# Packing against a greasy strand face with acidic margins

The target was a glyoxalase/fosfomycin resistance/dioxygenase domain-containing protein from Chloroflexia bacterium, and the binder was an 89-residue helical minibinder. Both structures and binding effects were calculated; nothing here was measured.

Target sequence: MKQFHHIGLPAENQETPIDGEFWVEGGKLWLTNPDHHPQRVEWLRYAPGHDRDPRFRDHPHICYEVDDIHTAVEGKTIVRPIGDMGDPPFALAAFTGEDGILVEYIQVTGKRRWFDAPLEG

Starting binder sequence: SDIIFSIIARLRFLLQAAKALKDDGLAKIVEEFLDKVDSSSDSDDDDDFDEAFDEFDDAFEKYLEENPDPNSELLRRLLDFRLRRARRR

Predicted structure:
């Protein structure tokens, strides 16, 4: 199964905090929770010194929740390989490049639904 | 050119976003343009692309003005923020 999860948008102003943002240490960025946005937008605001891949910083992405992330990425151009999402992990995530579009797939593995939810222990 | 490729890539994203937000009317407008570009790929005439894109741009703006809802406004922002301002017209 493939279900629309969120639209990821880099913040228009990377220096101004966004209402509802929270820090995610593993990515060196502030995120918002798409559950709190009526169009399921995740805003991304990157801290200085994040210089790995400008494609994440400069482009929107669309994310789908899937039952099997390995099947979802099969045969596609990999931008970021399957890896743990969150610390401790609550999902697997991967990014592909599909027809010039940055696409994210997530497979939920825990009870926590997003980075700002309380840890389940 | 690199600008044409960038415009097409952004419109492909807009199509996926429109489908995800269930904006079928906008999805159809974007899809019809992308189909035209794909059908004329044997032609390297940039003037034909520019004319087709200008027609798309007018249809897109008119559709959004006639259908003012929050999903349509987000989709306008996705297109307007980078692609239109990148063109030198």
């Amino acid at each position: 199964m493939k279900q629309f999860h969120h639209i990821g948008l880099p913040a228009e102003n990377q220096e101004t905090p966004i209402d509802g943002e929270f820090w995610v240490e593993g990515g060196k960025l502030w995120l918002t929770n798409p559950d709190h946005h009526p169009q399921r937008v995740e805003w991304l605001r990157y801290a200085p010194g994040h210089d790995r891949d400008p494609r994440f910083r400069d482009h929107p992405h669309i994310c789908y929740e899937v039952d099997d992330i390995h099947t979802a990425v099969e045969g596609k151009t990999i931008v970021r390989p399957i890896g743990d999402m969150g610390d401790p992990p609550f999902a697997l995530a991967a990014f592909t490049g599909e027809d010039g579009i940055l696409v994210e797939y997530i497979q939920v593995t825990g009870k926590r639904r997003w980075f700002d939810a309380p840890l389940e222990g | 050119s690199d600008i044409i490729f960038s415009i097409i890539a952004r419109l492909r994203f807009l199509l996926q976003a429109a489908k995800a937000l269930k904006d079928d009317g906008l999805a159809k407008i974007v899809e019809e343009f992308l189909d035209k570009v794909d059908s004329s790929s044997d032609s390297d005439d940039d003037d034909d692309f520019d004319e087709a894109f200008d027609e798309f741009d007018d249809a897109f703006e008119k559709y959004l003005e006639e259908n003012p809802d929050p999903n349509s406004e987000l989709l306008r922002r996705l297109l307007d923020f980078r692609l239109r301002r990148a063109r030198r017209r």

The site posed a mixed chemical problem. Strand residues F4, I7, L9, V41, W43, I62 and I101 offered a hydrophobic surface, extended by P60. Around it lay polar H37 and Q39 and the acids E12, D58 and D99. A binder had to fill the greasy part closely while presenting tolerable chemistry at the charged rim.

The starting design met the site with helices 1 and 4. On helix 1, F13 covered P60, H61, I62 and I101, while A20 sat on F4. On helix 4, L74 lay on Q39 and V41, L78 on L9, and N71 hydrogen-bonded to Q39. Each mutant below was built on the incumbent, the best design so far, and its swaps were kept only if it took that place.

## The P60 and L9 contacts

R10->L and L78->R on the binder: predicted binding sharply down vs. the incumbent, which stayed in place. L10 still lay on P60, so that contact survived. R78 reached L9, E12 and W43, but the modelled pose moved and N71 lost its hydrogen bond to Q39. One plausible reason is that a charged side chain suited greasy L9 poorly, although the two swaps were not separated.

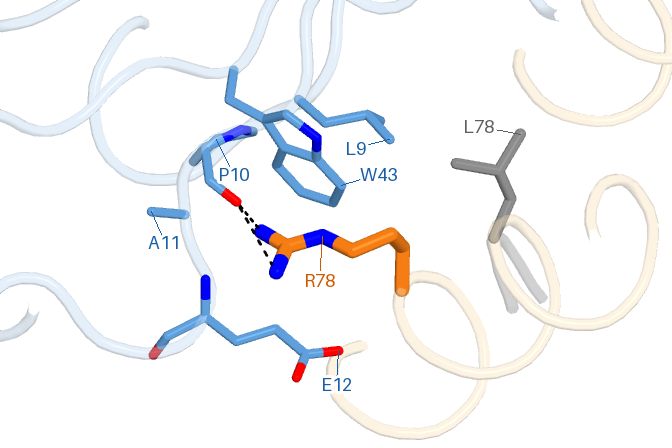
Close-up of L78->R with target residues L9, P10, A11, E12 and W43; the old side chain is gray, the new one orange and the target blue. Only one of the repeated predictions is pictured each time, with dashes for its possible hydrogen bonds; only those that persist from model to model count as bonds in the text.

Should R10->N, F13->L and R82->L be made together, recognition of the target was predicted to deteriorate greatly, and the incumbent stood. N10 only grazed P60, and L82 lost R82's slight touch on D58. L13 kept all four of F13's partners, yet the pose shifted and the N71 bond to Q39 disappeared. Leucine's smaller, non-aromatic side chain may have filled the site less well, but the blame could not be divided.

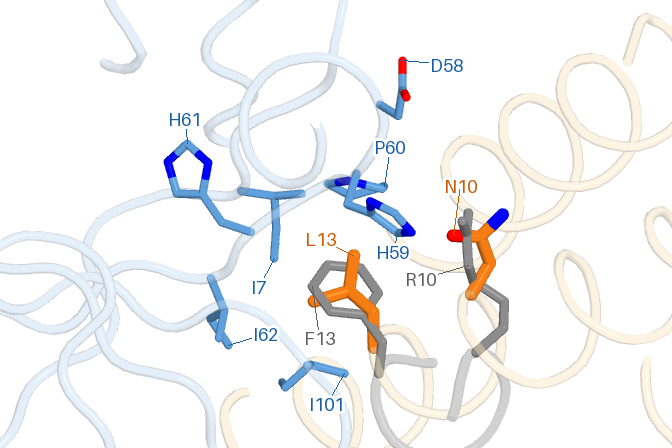
Close-up of R10->N and F13->L with target residues I7, D58, H59, P60, H61, I62 and I101.

If I had to sum up R12->N with L78->I in a word, it would be neutral, as predicted; neither swap was carried forward. R12 had rested on D99 and I101. N12 gave up I101 but gained a hydrogen bond to the backbone of D99, while I78 stayed on L9 as L78 had. Isoleucine and leucine are similar in size and greasiness, which probably explains the tolerance at 78.

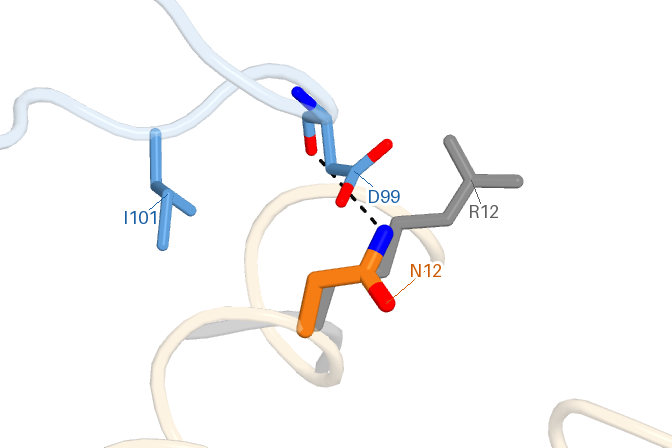
Close-up of R12->N with target residues D99 and I101.

## The Q39 and V41 strand and the F4 corner

Should the binder carry D24->Q and L74->F, its affinity for the target was predicted to rise, and the mutant became the incumbent. Residue 24, on helix 2, touched nothing steadily before or after. L74 had covered Q39 and V41; F74 kept both and added I7 and L9. The larger aromatic surface probably suited this hydrophobic stretch, though L74->F was never tried alone.

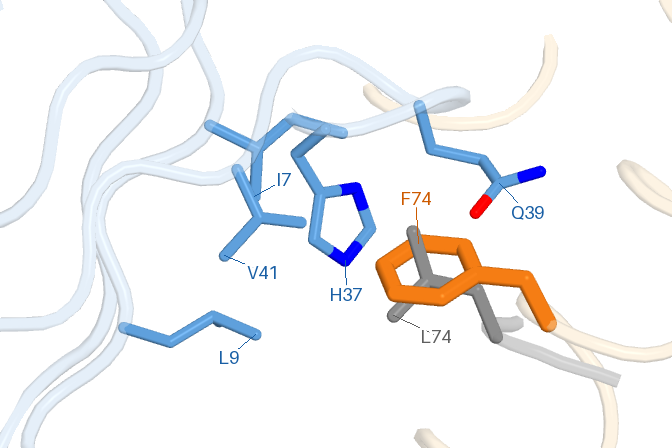
Close-up of L74->F with target residues I7, L9, H37, Q39 and V41.

Q16->L, A20->W and L78->F on the binder: predicted binding sharply down vs. the incumbent, which was retained. Before the swaps, Q16 lay on I101, A20 on F4 and L78 on L9. Afterwards the model gave no dependable placement, so no new contacts could be read. All three side chains became more hydrophobic, and two became much bulkier; crowding is a reasonable suspicion, but no single swap could be singled out.

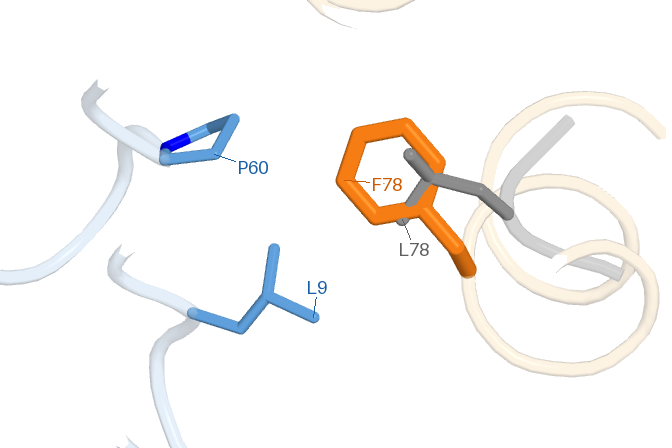
Close-up of L78->F with target residues L9 and P60.

Should A20->S and P70->D be made, recognition of the target was predicted to deteriorate, and the incumbent held. S20 stayed against F4, D70 grazed Q39 just as P70 had, and Q16 even gained a hydrogen bond to Y64. The contacts therefore did not account for the loss. A polar hydroxyl beside the F4 ring may have been less welcome than alanine's methyl group.

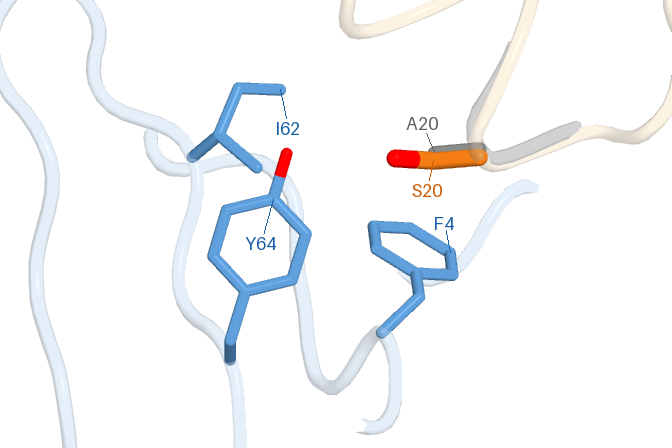
Close-up of A20->S with target residues F4, I62 and Y64.

If I had to sum up A20->F with N71->R in a word, it would be worse, and by a wide predicted margin; the incumbent was unchanged. A20 had sat on F4 and N71 had hydrogen-bonded to Q39, but the mutant had no trustworthy pose in which to follow either. Phenylalanine is far larger than alanine, so lack of room at 20 was one candidate cause, and the loss of N71 was another.

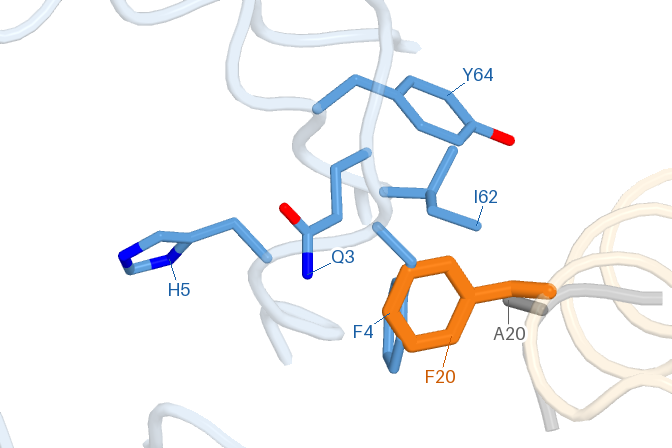
Close-up of A20->F, the mutant laid onto the earlier design's pose, with target residues Q3, F4, H5, I62 and Y64.

## The P60 edge and the E12 loop

Should the binder carry R10->F, Q16->A and F81->Y, its affinity for the target was predicted to rise, and all three swaps entered the incumbent. In the preceding incumbent, R10 and F81 had no steady partner. F10 now covered P60, and Y81 rested on E12 and hydrogen-bonded to its backbone. Residue 16 traded I101 for I62 as it shrank. Added aromatic contact at P60 probably helped, but the three shares remained unknown.

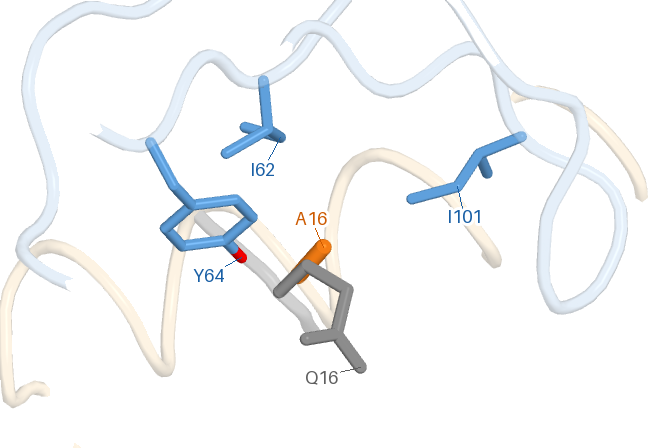
Close-up of Q16->A with target residues I62, Y64 and I101.

F10->R, R12->F and A16->M on the binder: predicted binding down vs. the incumbent, which was kept. R10 lost P60. In contrast, F12 settled on I101, and M16 covered Y64 and I101 as well as I62. More hydrophobic contact thus came with a poorer prediction. The loss of F10 from P60 offered a possible reason, but the contacts alone did not settle it.

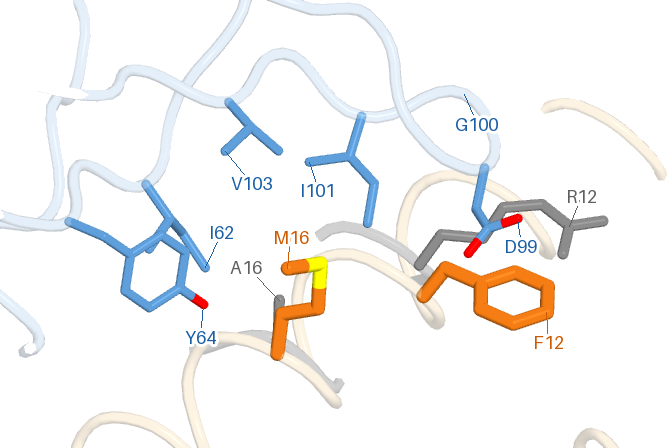
Close-up of R12->F and A16->M with target residues I62, Y64, D99, G100, I101 and V103.

Should D47->E and Y81->F be made, recognition of the target was predicted to continue essentially unaltered, and the incumbent remained. Residue 47, on helix 3, had no steady partner in either form. F81 stayed against E12 but, lacking a hydroxyl, lost the hydrogen bond to its backbone. That bond apparently contributed little to the prediction.

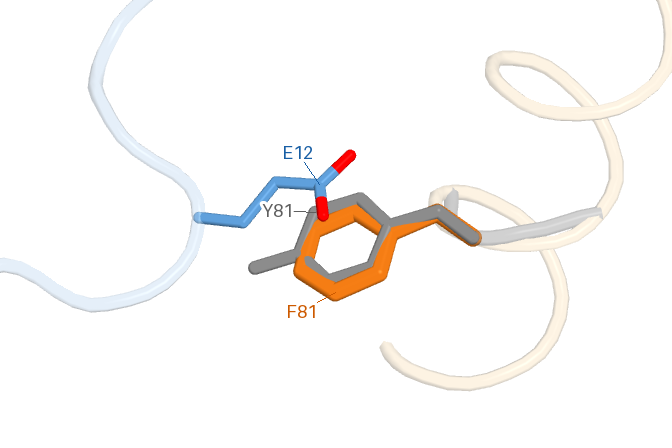
Close-up of Y81->F with target residue E12.

If I had to sum up A9->V with Y81->S in a word, it would again be neutral, as predicted, and the incumbent was left alone. V9 brushed G100 and I101, where A9 had brushed only I101. S81 gave up the tyrosine's packing but formed a hydrogen bond to E12. A small polar group could evidently serve beside this acid, so the aromatic ring did not look essential there.

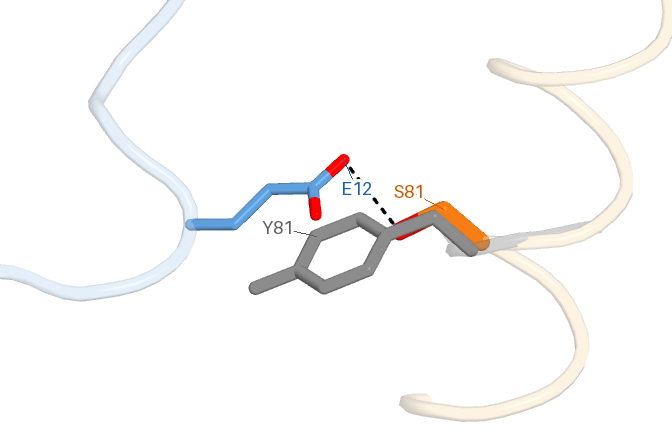
Close-up of Y81->S with target residue E12.

## The hydrophobic centre

Should the binder carry F13->A and R85->E, its affinity for the target was predicted to fall steeply, and the incumbent stayed. F13 had covered I7, L9, P60, H61 and I62, whereas R85 had no steady partner. The mutant gave no reliable pose. Removing a whole aromatic ring from the centre was the likelier cause, although E85 also brought negative charge to a rim already containing E12 and D58.

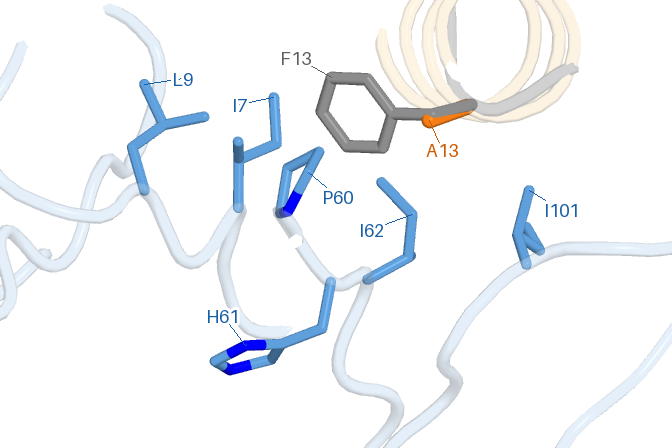
Close-up of F13->A, the mutant laid onto the earlier design's pose, with target residues I7, L9, P60, H61, I62 and I101.

F13->V, R76->K and Y81->F on the binder: predicted binding sharply down vs. the incumbent, which was not replaced. V13 still met I7, P60, H61 and I62 and gained I101, but it lost L9. The pose shifted, L21 came away from I7 and Q39, and F81 lost its hold on E12. Residue 76 had no steady partner in either form. Valine is greasy but much smaller than phenylalanine, so it probably filled the centre incompletely.

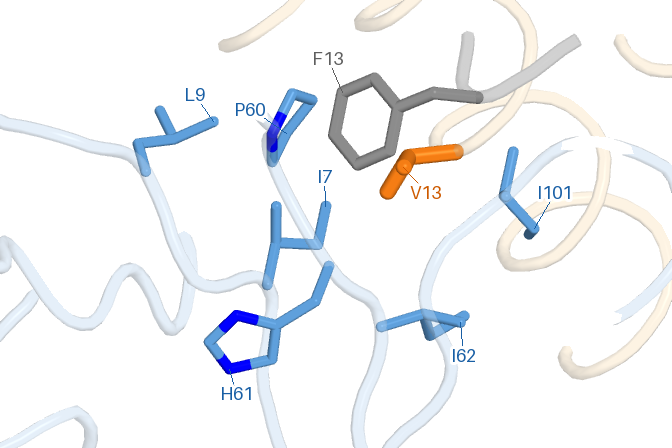
Close-up of F13->V with target residues I7, L9, P60, H61, I62 and I101.

Should A17->V and R82->L be made, recognition of the target was predicted to improve, and both swaps were carried forward. A17 had only skimmed I7 and I62; V17 settled firmly on I7. L82 exchanged a slight touch on D58 for an equally slight one on P60. Extra hydrophobic bulk against I7 was a sensible explanation, though R82->L may have contributed.

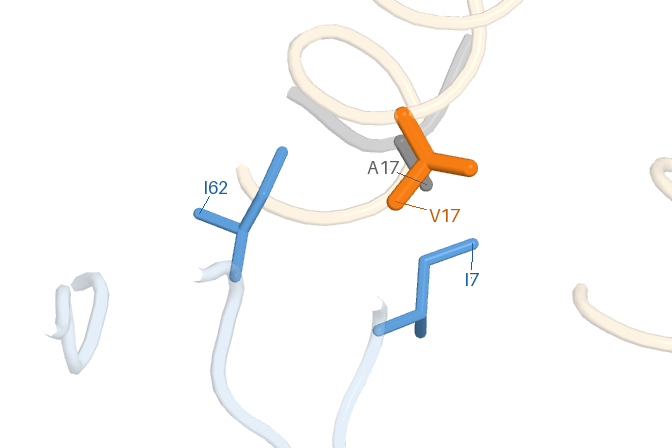
Close-up of A17->V with target residues I7 and I62.

## The D58 edge

If I had to sum up E65->K with R89->Q in a word, it would be neutral, as predicted; neither swap was adopted. Residue 65 touched nothing steadily. R89, in the loop at the binder's end, had formed a salt bridge with D58, which uncharged Q89 could not replace. R88 gained a salt bridge with E12, which might have compensated, while R12 lost I101.

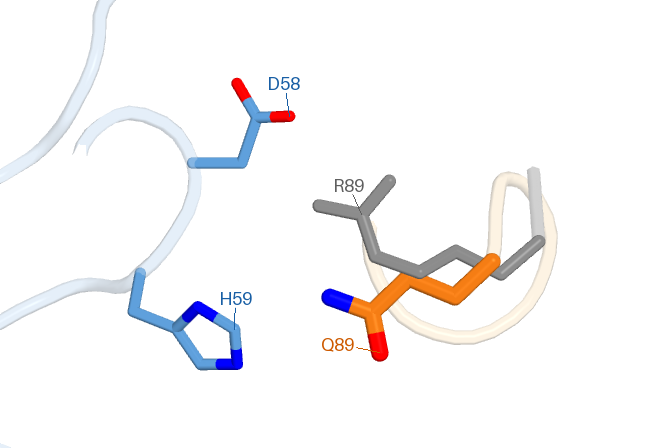
Close-up of R89->Q with target residues D58 and H59, from the mutant that also carried E65->K.

Should the binder carry D58->S and R89->Q, its affinity for the target was predicted to hold steady, and the incumbent stood. The binder's own D58, on helix 3, had no steady partner on the target, and neither did S58. Q89 again lost the bridge to the target's D58, this time with no new contact to offset it. The bridge itself therefore seemed to count for little.

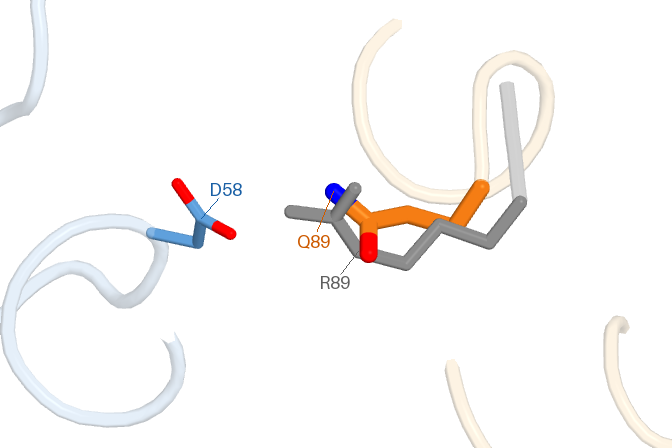
Close-up of R89->Q with target residue D58, from the mutant that also carried D58->S on the binder.

L15->K and R89->Q on the binder: predicted binding flat vs. the incumbent, which was retained. Residue 15 had no steady partner as leucine or as lysine, so the added charge met nothing on the target. Q89 merely grazed D58. The result agreed with a minor role for the salt bridge.

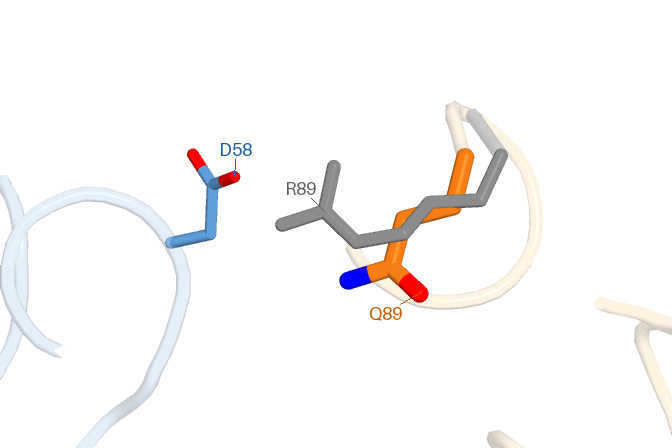
Close-up of R89->Q with target residue D58, from the mutant that also carried L15->K.

Should D58->S, E73->I and R89->Q be made on the binder, recognition of the target was predicted to continue unaltered, and the incumbent was kept. Residues 58 and 73 lacked steady partners throughout, and Q89 only grazed the target's D58. R85 gained a hydrogen bond to the backbone of R57, and R88 a salt bridge with E12, yet neither moved the prediction noticeably.

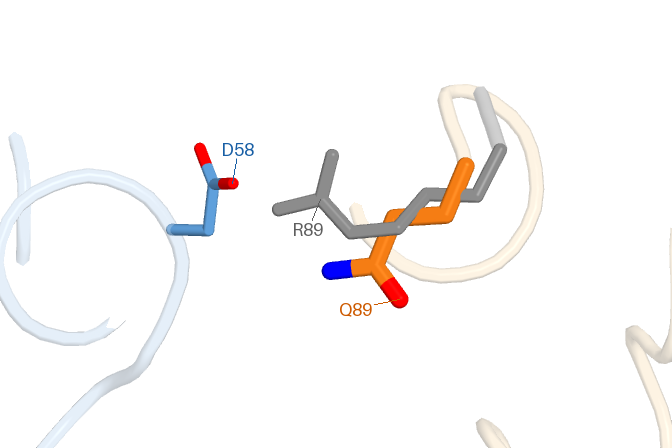
Close-up of R89->Q with target residue D58, from the mutant that also carried D58->S and E73->I on the binder.

## The assembled interface

The overall best was the mutant that introduced A17->V and R82->L on top of the earlier gains. It was predicted to bind far better than the starting design, with a confidently modelled interface.

Final binder sequence: SDIIFSIIAFLRFLLAVAKALKDQGLAKIVEEFLDKVDSSSDSDDDDDFDEAFDEFDDAFEKYLEENPDPNSEFLRRLLDYLLRRARRR

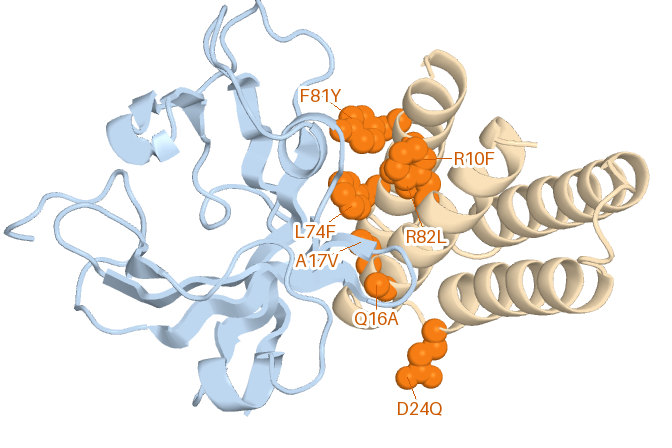
The whole final complex, with the target pale blue, the binder pale orange and the side chains that differ from the start shown as orange spheres.

## What this target wants from a binder

The predictions favored a well-filled hydrophobic centre. Position 13 called for phenylalanine: leucine, alanine and valine all accompanied large losses, albeit always alongside other swaps. Phenylalanine at 74, across I7, H37, Q39 and V41, and valine at 17, on I7, were also favored, as was phenylalanine at 10 on P60. Each of these arrived with company, so its individual share remains uncertain.

Size mattered elsewhere. Position 20, beside F4, was best left as alanine, since serine, phenylalanine and tryptophan all appeared in weaker mutants. Alanine also looked suitable at 16, where leucine and methionine featured in losing combinations. At 78, on L9, leucine or isoleucine was favored over arginine or phenylalanine, again with the caveat of shared swaps.

The rim was more forgiving. Position 81, near E12, tolerated tyrosine, phenylalanine or serine in otherwise neutral mutants, and the salt bridge from R89 to D58 could be lost without a noticeable predicted penalty. Keeping N71 near Q39 seemed prudent, though its role was never isolated. The predictions therefore favored spending design effort first on close, greasy packing at the centre, and avoiding undersized residues at 13, bulky ones at 20 and charge against L9.